Client: A phenylalanine, set beside a proline on a strand, stands out in this site on UPF0305 protein A994_04645 from Methanobacteriales.

The target sequence is: MLDKLKSMSIQGQTTKDQLLCVIKEDARKFNIDDIQQCSLQIQQEAECIHTSYKKEYIKAEIGFLIRIREVKDDNFCYDGQVDMDELNTAIDILEEQEKMVKDMEEMNPSLLQIYSIISLYTTFIKDEPIHQVGTLFPGGFTVKKEGSKYTCPVKDNNDDNPLALCPFCIAEQDEEV

The starting minibinder, 69 residues long, is: LKFRFEDVEDLSLAEEFVDWYNENGMDAKLSKVKELSGGRRLIFVRVGYYQLMFYIDENGENTELWVLR

Predicted starting complex, target first:
Amino acid sequence: MLDKLKSMSIQGQTTKDQLLCVIKEDARKFNIDDIQQCSLQIQQEAECIHTSYKKEYIKAEIGFLIRIREVKDDNFCYDGQVDMDELNTAIDILEEQEKMVKDMEEMNPSLLQIYSIISLYTTFIKDEPIHQVGTLFPGGFTVKKEGSKYTCPVKDNNDDNPLALCPFCIAEQDEEV
Amino acid sequence: LKFRFEDVEDLSLAEEFVDWYNENGMDAKLSKVKELSGGRRLIFVRVGYYQLMFYIDENGENTELWVLR
């Protein structure tokens, strides 16, 4: 995926339909067993979640993971261009994360790859925040839509997490957090 | 992956939690503390490649935890 995206970026202008085509091709590489293994990792991580919040955490993470099917099944014809500066920023971040995961024995590389596909889809095809509106965070904070803008409680608070996708997310930091 | 945060009530307990992970061979550090209104706080802890987010309520009790991505 990233090699094809870099080739498209070098050639200049990229349409939403061209980007979606590349993303869908890569999404088709993951079968139900791959999704099940990623779900297992998410559930293992949820063991550390406080009981009062575990359900919302699992709902959010599994709800994001299963959007890989939405990507595969999206046959809509999108009008418009992709912002190439924002796409190039995302490619650089995802490429760096792919390098880090190769050195991580405990990380399922399929989970990162699926999250990369979905995050590109939400950001550049759907024009949505990576965490969906209404995603609940500790303290009752949520991802919100405020007119034409989105706010996220963790965007700037997650800046020292090397696997964060926040740097290219369209949501802005919630000023109250 | 073996995270347990049943009794993190405040910053000092978050620091003890970080020390526990480091004693068990994990690379852990306290990342951020965000002071909120009413004496509430958000505490961010990195453990290896994972970022954890804690909510500490006005009574100084941890009621919620999230693994960030």

What surrounds that phenylalanine?

Consultant: Target F137 and P138 form a nonpolar patch, flanked by helices and a polar loop carrying N157, N158 and D160. Every structure and binding effect we discuss is computed, not measured. Each mutant is compared with the parent sequence, the best design so far, and only improvements carry forward.

Client: What do L1->Y and Y50->R do? Binder L1 has no steady contact, while Y50 hydrogen-bonds to target E45.

Consultant: Predicted affinity stays about level. The new tyrosine finds no partner, and R50 rests against E45 without the hydrogen bond. Binder R69 loses its salt bridge to E45, though added packing elsewhere may compensate.

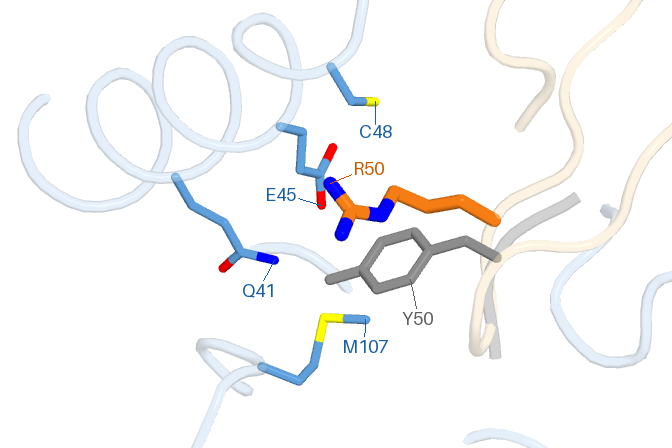
Y50->R near target E45 and C48, with the old side chain gray, the new one orange and target residues blue. Here and below, any dashes link polar atoms that lie close in one sampled model; only those that persist from model to model count as bonds in the text.

Client: And R46->L with M53->D? R46 hydrogen-bonds to the target's D160 backbone, and M53 lies against target F137, P138 and V154.

Consultant: The pair is expected to reduce affinity. No reliable pose emerges, so the new contacts are unknown. Burying a charge on that nonpolar patch is probably costly, but losing the arginine could matter too.

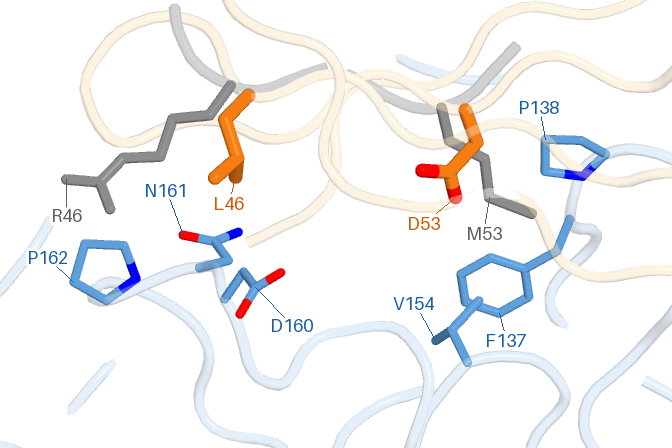
R46->L and M53->D with target F137, P138, V154 and D160.

Client: How about Q51->L and V67->I? Q51 hydrogen-bonds to target D160, and V67, on the fourth strand, touches target Y57.

Consultant: Predicted affinity rises, and both substitutions enter the parent sequence. L51 fits against target N158, D160 and N161, while I67 reaches target E45, C48 and I49 as well as Y57. Fuller packing plausibly outweighs the lost hydrogen bond, though neither substitution can be credited alone.

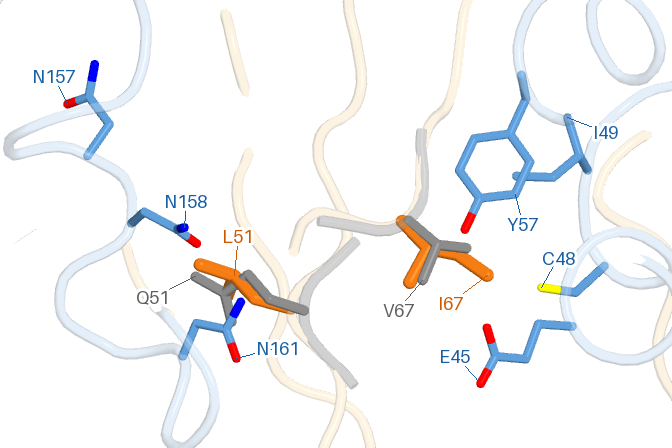
Q51->L and V67->I with target C48, I49, Y57, N158 and N161.

Client: What about S31->P with F44->Y? S31, on the first strand, hydrogen-bonds to target D160, and F44 leans on target N157.

Consultant: Here predicted affinity falls. Y44 adds a hydrogen bond to N157, but P31 loses hold of D160. Proline lacks serine's hydroxyl and fits strands poorly, making it the likelier cause.

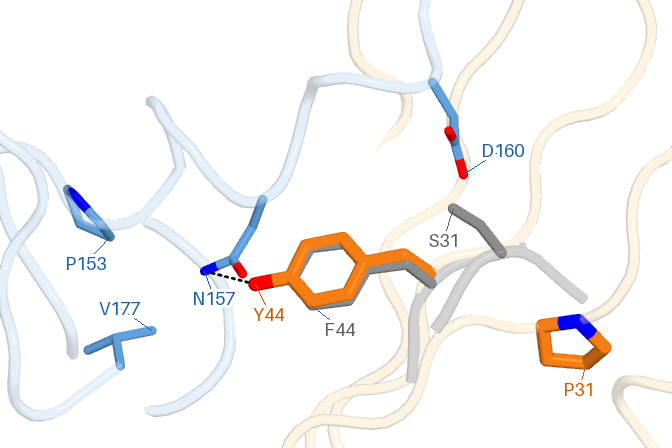
S31->P and F44->Y with target N157 and D160.

Client: Take Y49->M and Y50->H. Loop residue Y49 touches target M100 and M104, and Y50 bonds to target E45.

Consultant: Little change in affinity is expected. M49 keeps both methionine contacts and adds target P162 and L163, while the histidine only grazes E45. The gain and loss may cancel.

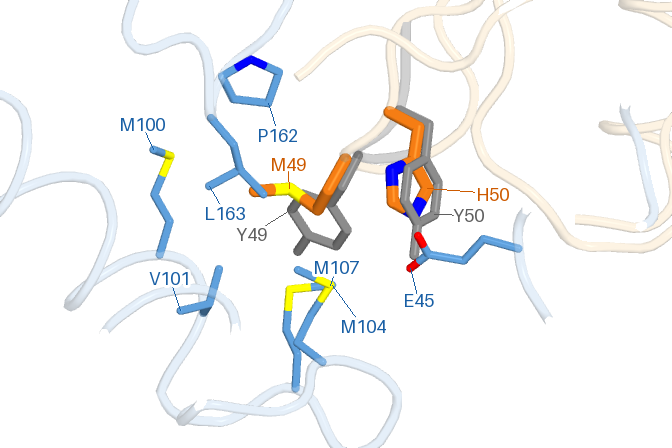
Y49->M and Y50->H with target E45, M100, M104 and P162.

Client: What follows from L36->A and L68->F? L36 covers target F141. L68 nestles against target F137, V154 and N158, its backbone bonding to N161.

Consultant: Together they are expected to reduce affinity. A36 no longer reaches F141, and F68 merely brushes N161. One side chain may be too short and the other too bulky, but their effects cannot be separated.

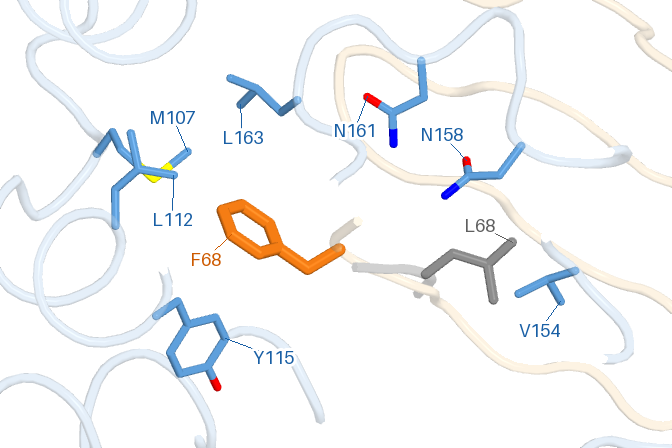
L68->F with target V154, N158 and N161.

Client: Suppose L68->A instead, along with E9->D? Binder E9 hydrogen-bonds to target H50.

Consultant: Predicted affinity hardly moves. D9 loses that bond, and A68 only skims target N158 and N161. The leucine's packing seems dispensable here, perhaps offset by new contacts such as binder K34 bonding to target N157.

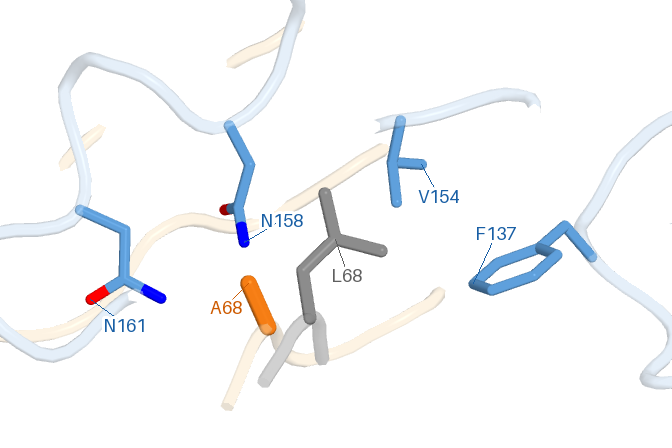
L68->A with target F137, V154, N158 and N161.

Client: What does F44->Y do alone, where the phenylalanine meets target N157?

Consultant: It leaves predicted affinity essentially unchanged. The hydroxyl again bonds to N157, perhaps just replacing bonds to water. This points to S31->P as the source of the earlier loss.

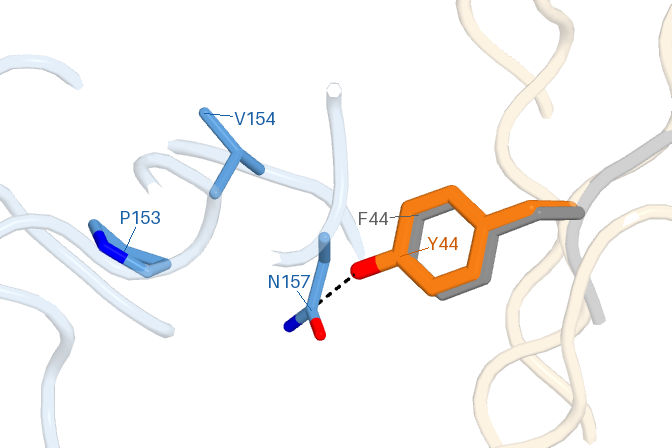
F44->Y with target P153, V154 and N157.

Client: And W66->E? That fourth-strand tryptophan spans target E56, Y57, A60, L136 and P138.

Consultant: Affinity is expected to stay about the same. E66 lies against target Y57, F137 and P138, close to the like charge of target E61. The contacts do not explain why this is tolerated.

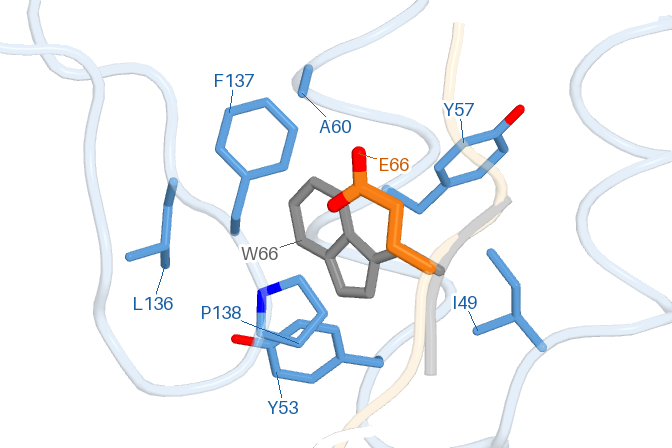
W66->E with target Y57, A60, F137 and P138.

Client: How do R4->K and L42->I fare? R4 has no lasting contact, and L42, on the second strand, only brushes target P138, F141 and V177.

Consultant: They are expected to enhance affinity, and both join the parent sequence. I42 settles onto F141, while K4 grazes target E47 and C48. Binder K34 and R46 gain hydrogen bonds to target N157 and the D160 backbone, respectively. Branched isoleucine suits strands and may steady this edge, though its share is not isolated.

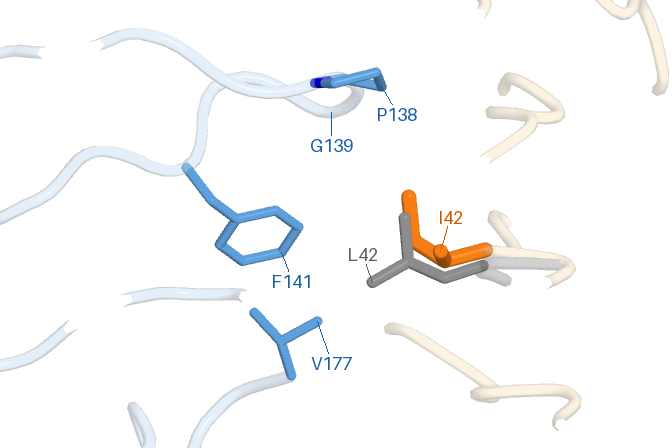
L42->I with target P138, F141 and V177.

Client: Consider E6->M and K34->W. E6 has no steady partner, while K34 bonds to target N157 and touches V177.

Consultant: Predicted affinity falls sharply. M6 stays unengaged, and W34 touches both target residues without the hydrogen bond. Binder R46 also loses its bond to target D160. The bulky ring may disturb the fit along this polar loop, although M6 could contribute.

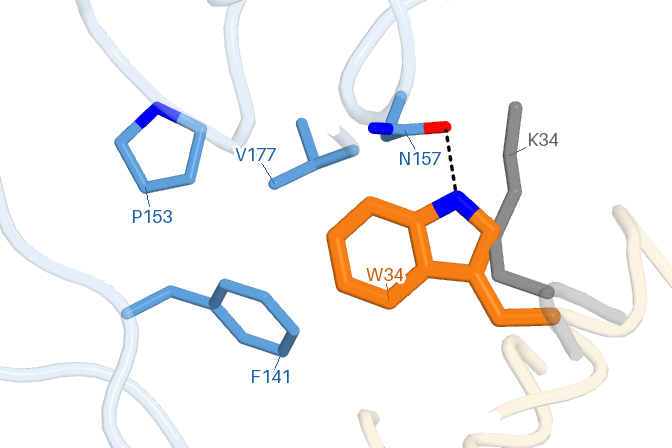
K34->W with target N157 and V177.

Client: What about N59->D, at a binder loop position with no steady target contact?

Consultant: That is expected to reduce affinity. D59 has no partner either, so contacts give no explanation. Added negative charge may be unfavorable near this acidic target.

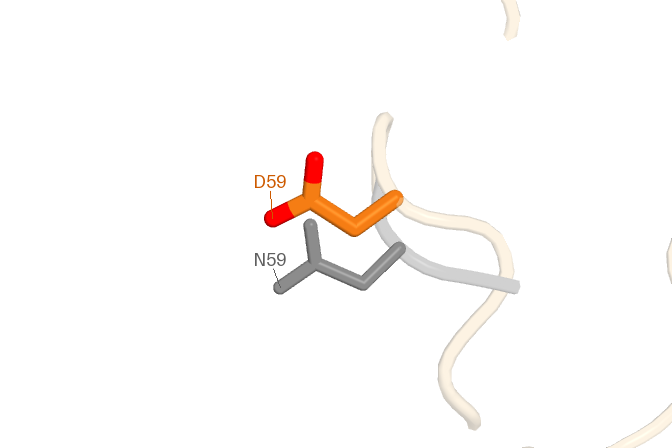
N59->D, with no target residue near enough to draw.

Client: And the binder's E61->K, in the same loop and also without a partner?

Consultant: Predicted affinity rises, so K61 becomes part of the parent sequence. It makes no steady contact. Reduced long-range repulsion is plausible and fits N59->D, but the tolerated W66->E cautions against a simple charge rule.

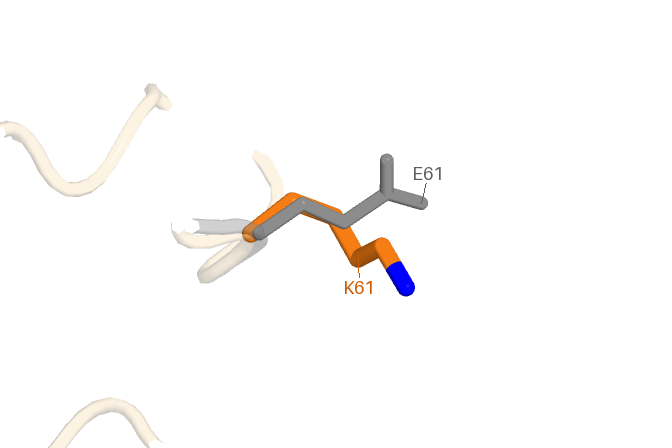
Binder E61->K, with no target residue near enough to draw.

Client: What happens with R69->K? This terminal arginine forms salt bridges with target E45 and E61, rests on Y115, and bonds through its backbone to N158.

Consultant: Predicted affinity holds steady. K69 retains Y115 and the backbone bond but neither salt bridge, suggesting those bridges add little while the positive charge remains.

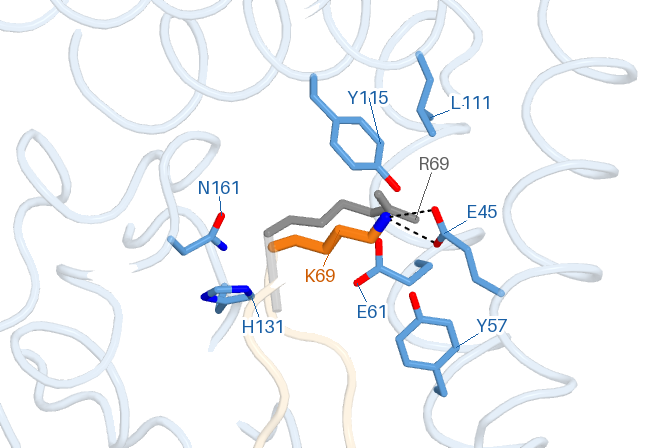
R69->K with target E45, E61 and Y115.

Client: How does Y50->R do by itself? In this parent sequence, Y50 only lightly touches target E45, E106 and M107.

Consultant: It is expected to reduce affinity greatly. R50 forms a salt bridge with E45, while binder R69 loses its own, and binder F3 and F5 come away from target C48 and H50. The substitution is tolerated alongside L1->Y in the starting design, where R69 also loses that bridge, so the cost may lie in disturbing F3 and F5.

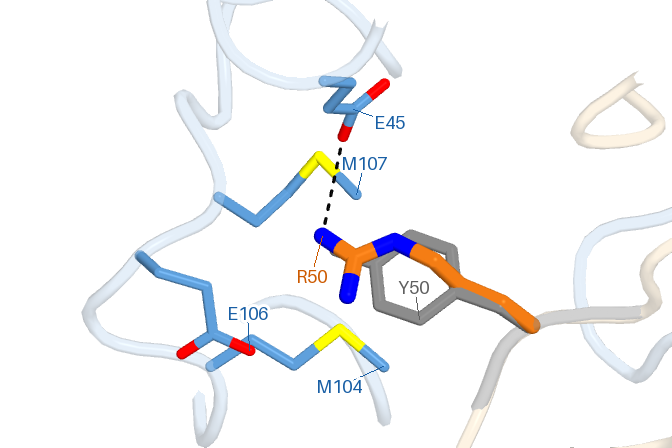
Y50->R with target E45, E106 and M107.

Client: What of F3->D, where the binder's ring sits against target C48?

Consultant: Predicted affinity falls steeply. D3 makes no steady contact, and binder F5 and Y49 lose their packing against target H50 and P162, respectively. The ring probably anchors the N-terminal loop in a way a small, charged side chain cannot.

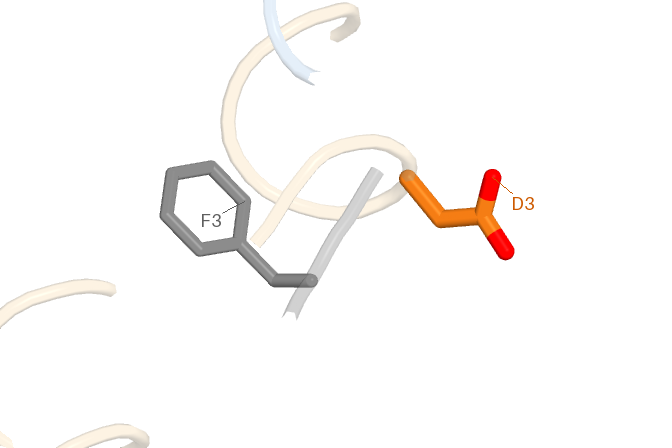
F3->D, with the old binder laid onto the new pose and no target residue near enough to draw.

Client: And L1->I with L68->H? L1 grazes target C48 and E106, while L68 still sits against target F137, V154 and N158.

Consultant: A large fall in affinity is predicted. I1 has no steady contact, while H68 hydrogen-bonds to target H131 and touches V154. The pose shifts, and binder F3 leaves target C48. Since alanine is tolerated at 68 and both mutants with rings there lose ground, shape may be the problem, though each carries a second substitution.

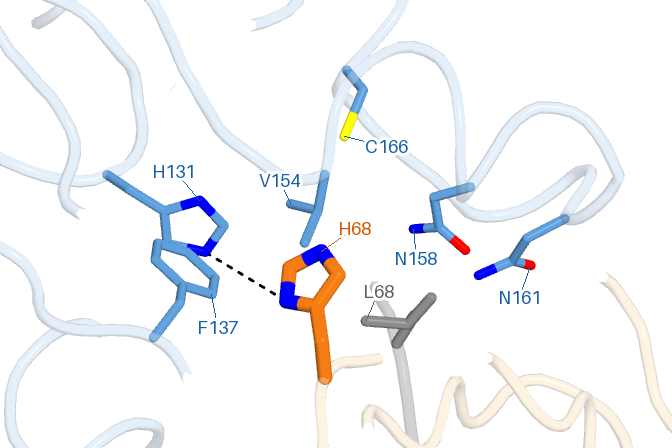
L68->H with target H131, F137, V154 and N158.

Client: Which design comes out best overall?

Consultant: The one carrying R4->K, L42->I, Q51->L, E61->K and V67->I. Its predicted affinity is far above the starting design's, and its interface is modelled with confidence.

Its sequence is: LKFKFEDVEDLSLAEEFVDWYNENGMDAKLSKVKELSGGRRIIFVRVGYYLLMFYIDENGKNTELWILR

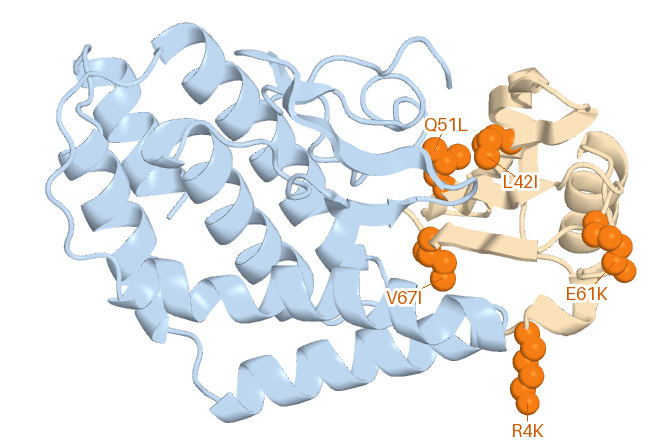
The final complex, with the target pale blue, the binder pale orange and side chains that differ from the start as orange spheres.

Client: So what does this target want from a binder?

Consultant: The predictions favor nonpolar packing across the site: binder F3 on target C48, M53 on the F137 patch, I42 and L36 on F141, I67 against I49 and Y57, and L51 along N158 and N161. Of these, only F3 is tested alone. Facing the target's polar loop, they favor hydrogen-bonding side chains at binder S31, K34 and R46. Away from the interface, lysine is preferred to glutamate at binder position 61. Binder W66 and R69 make broad contacts, yet tolerate glutamate and lysine, respectively.

On the binder, the predictions argue against aspartate at 3 or 59, and against arginine at 50 once the N-terminal loop is engaged. Less certainly, they disfavor proline at 31, tryptophan at 34, aspartate at 53 and aromatic rings at 68.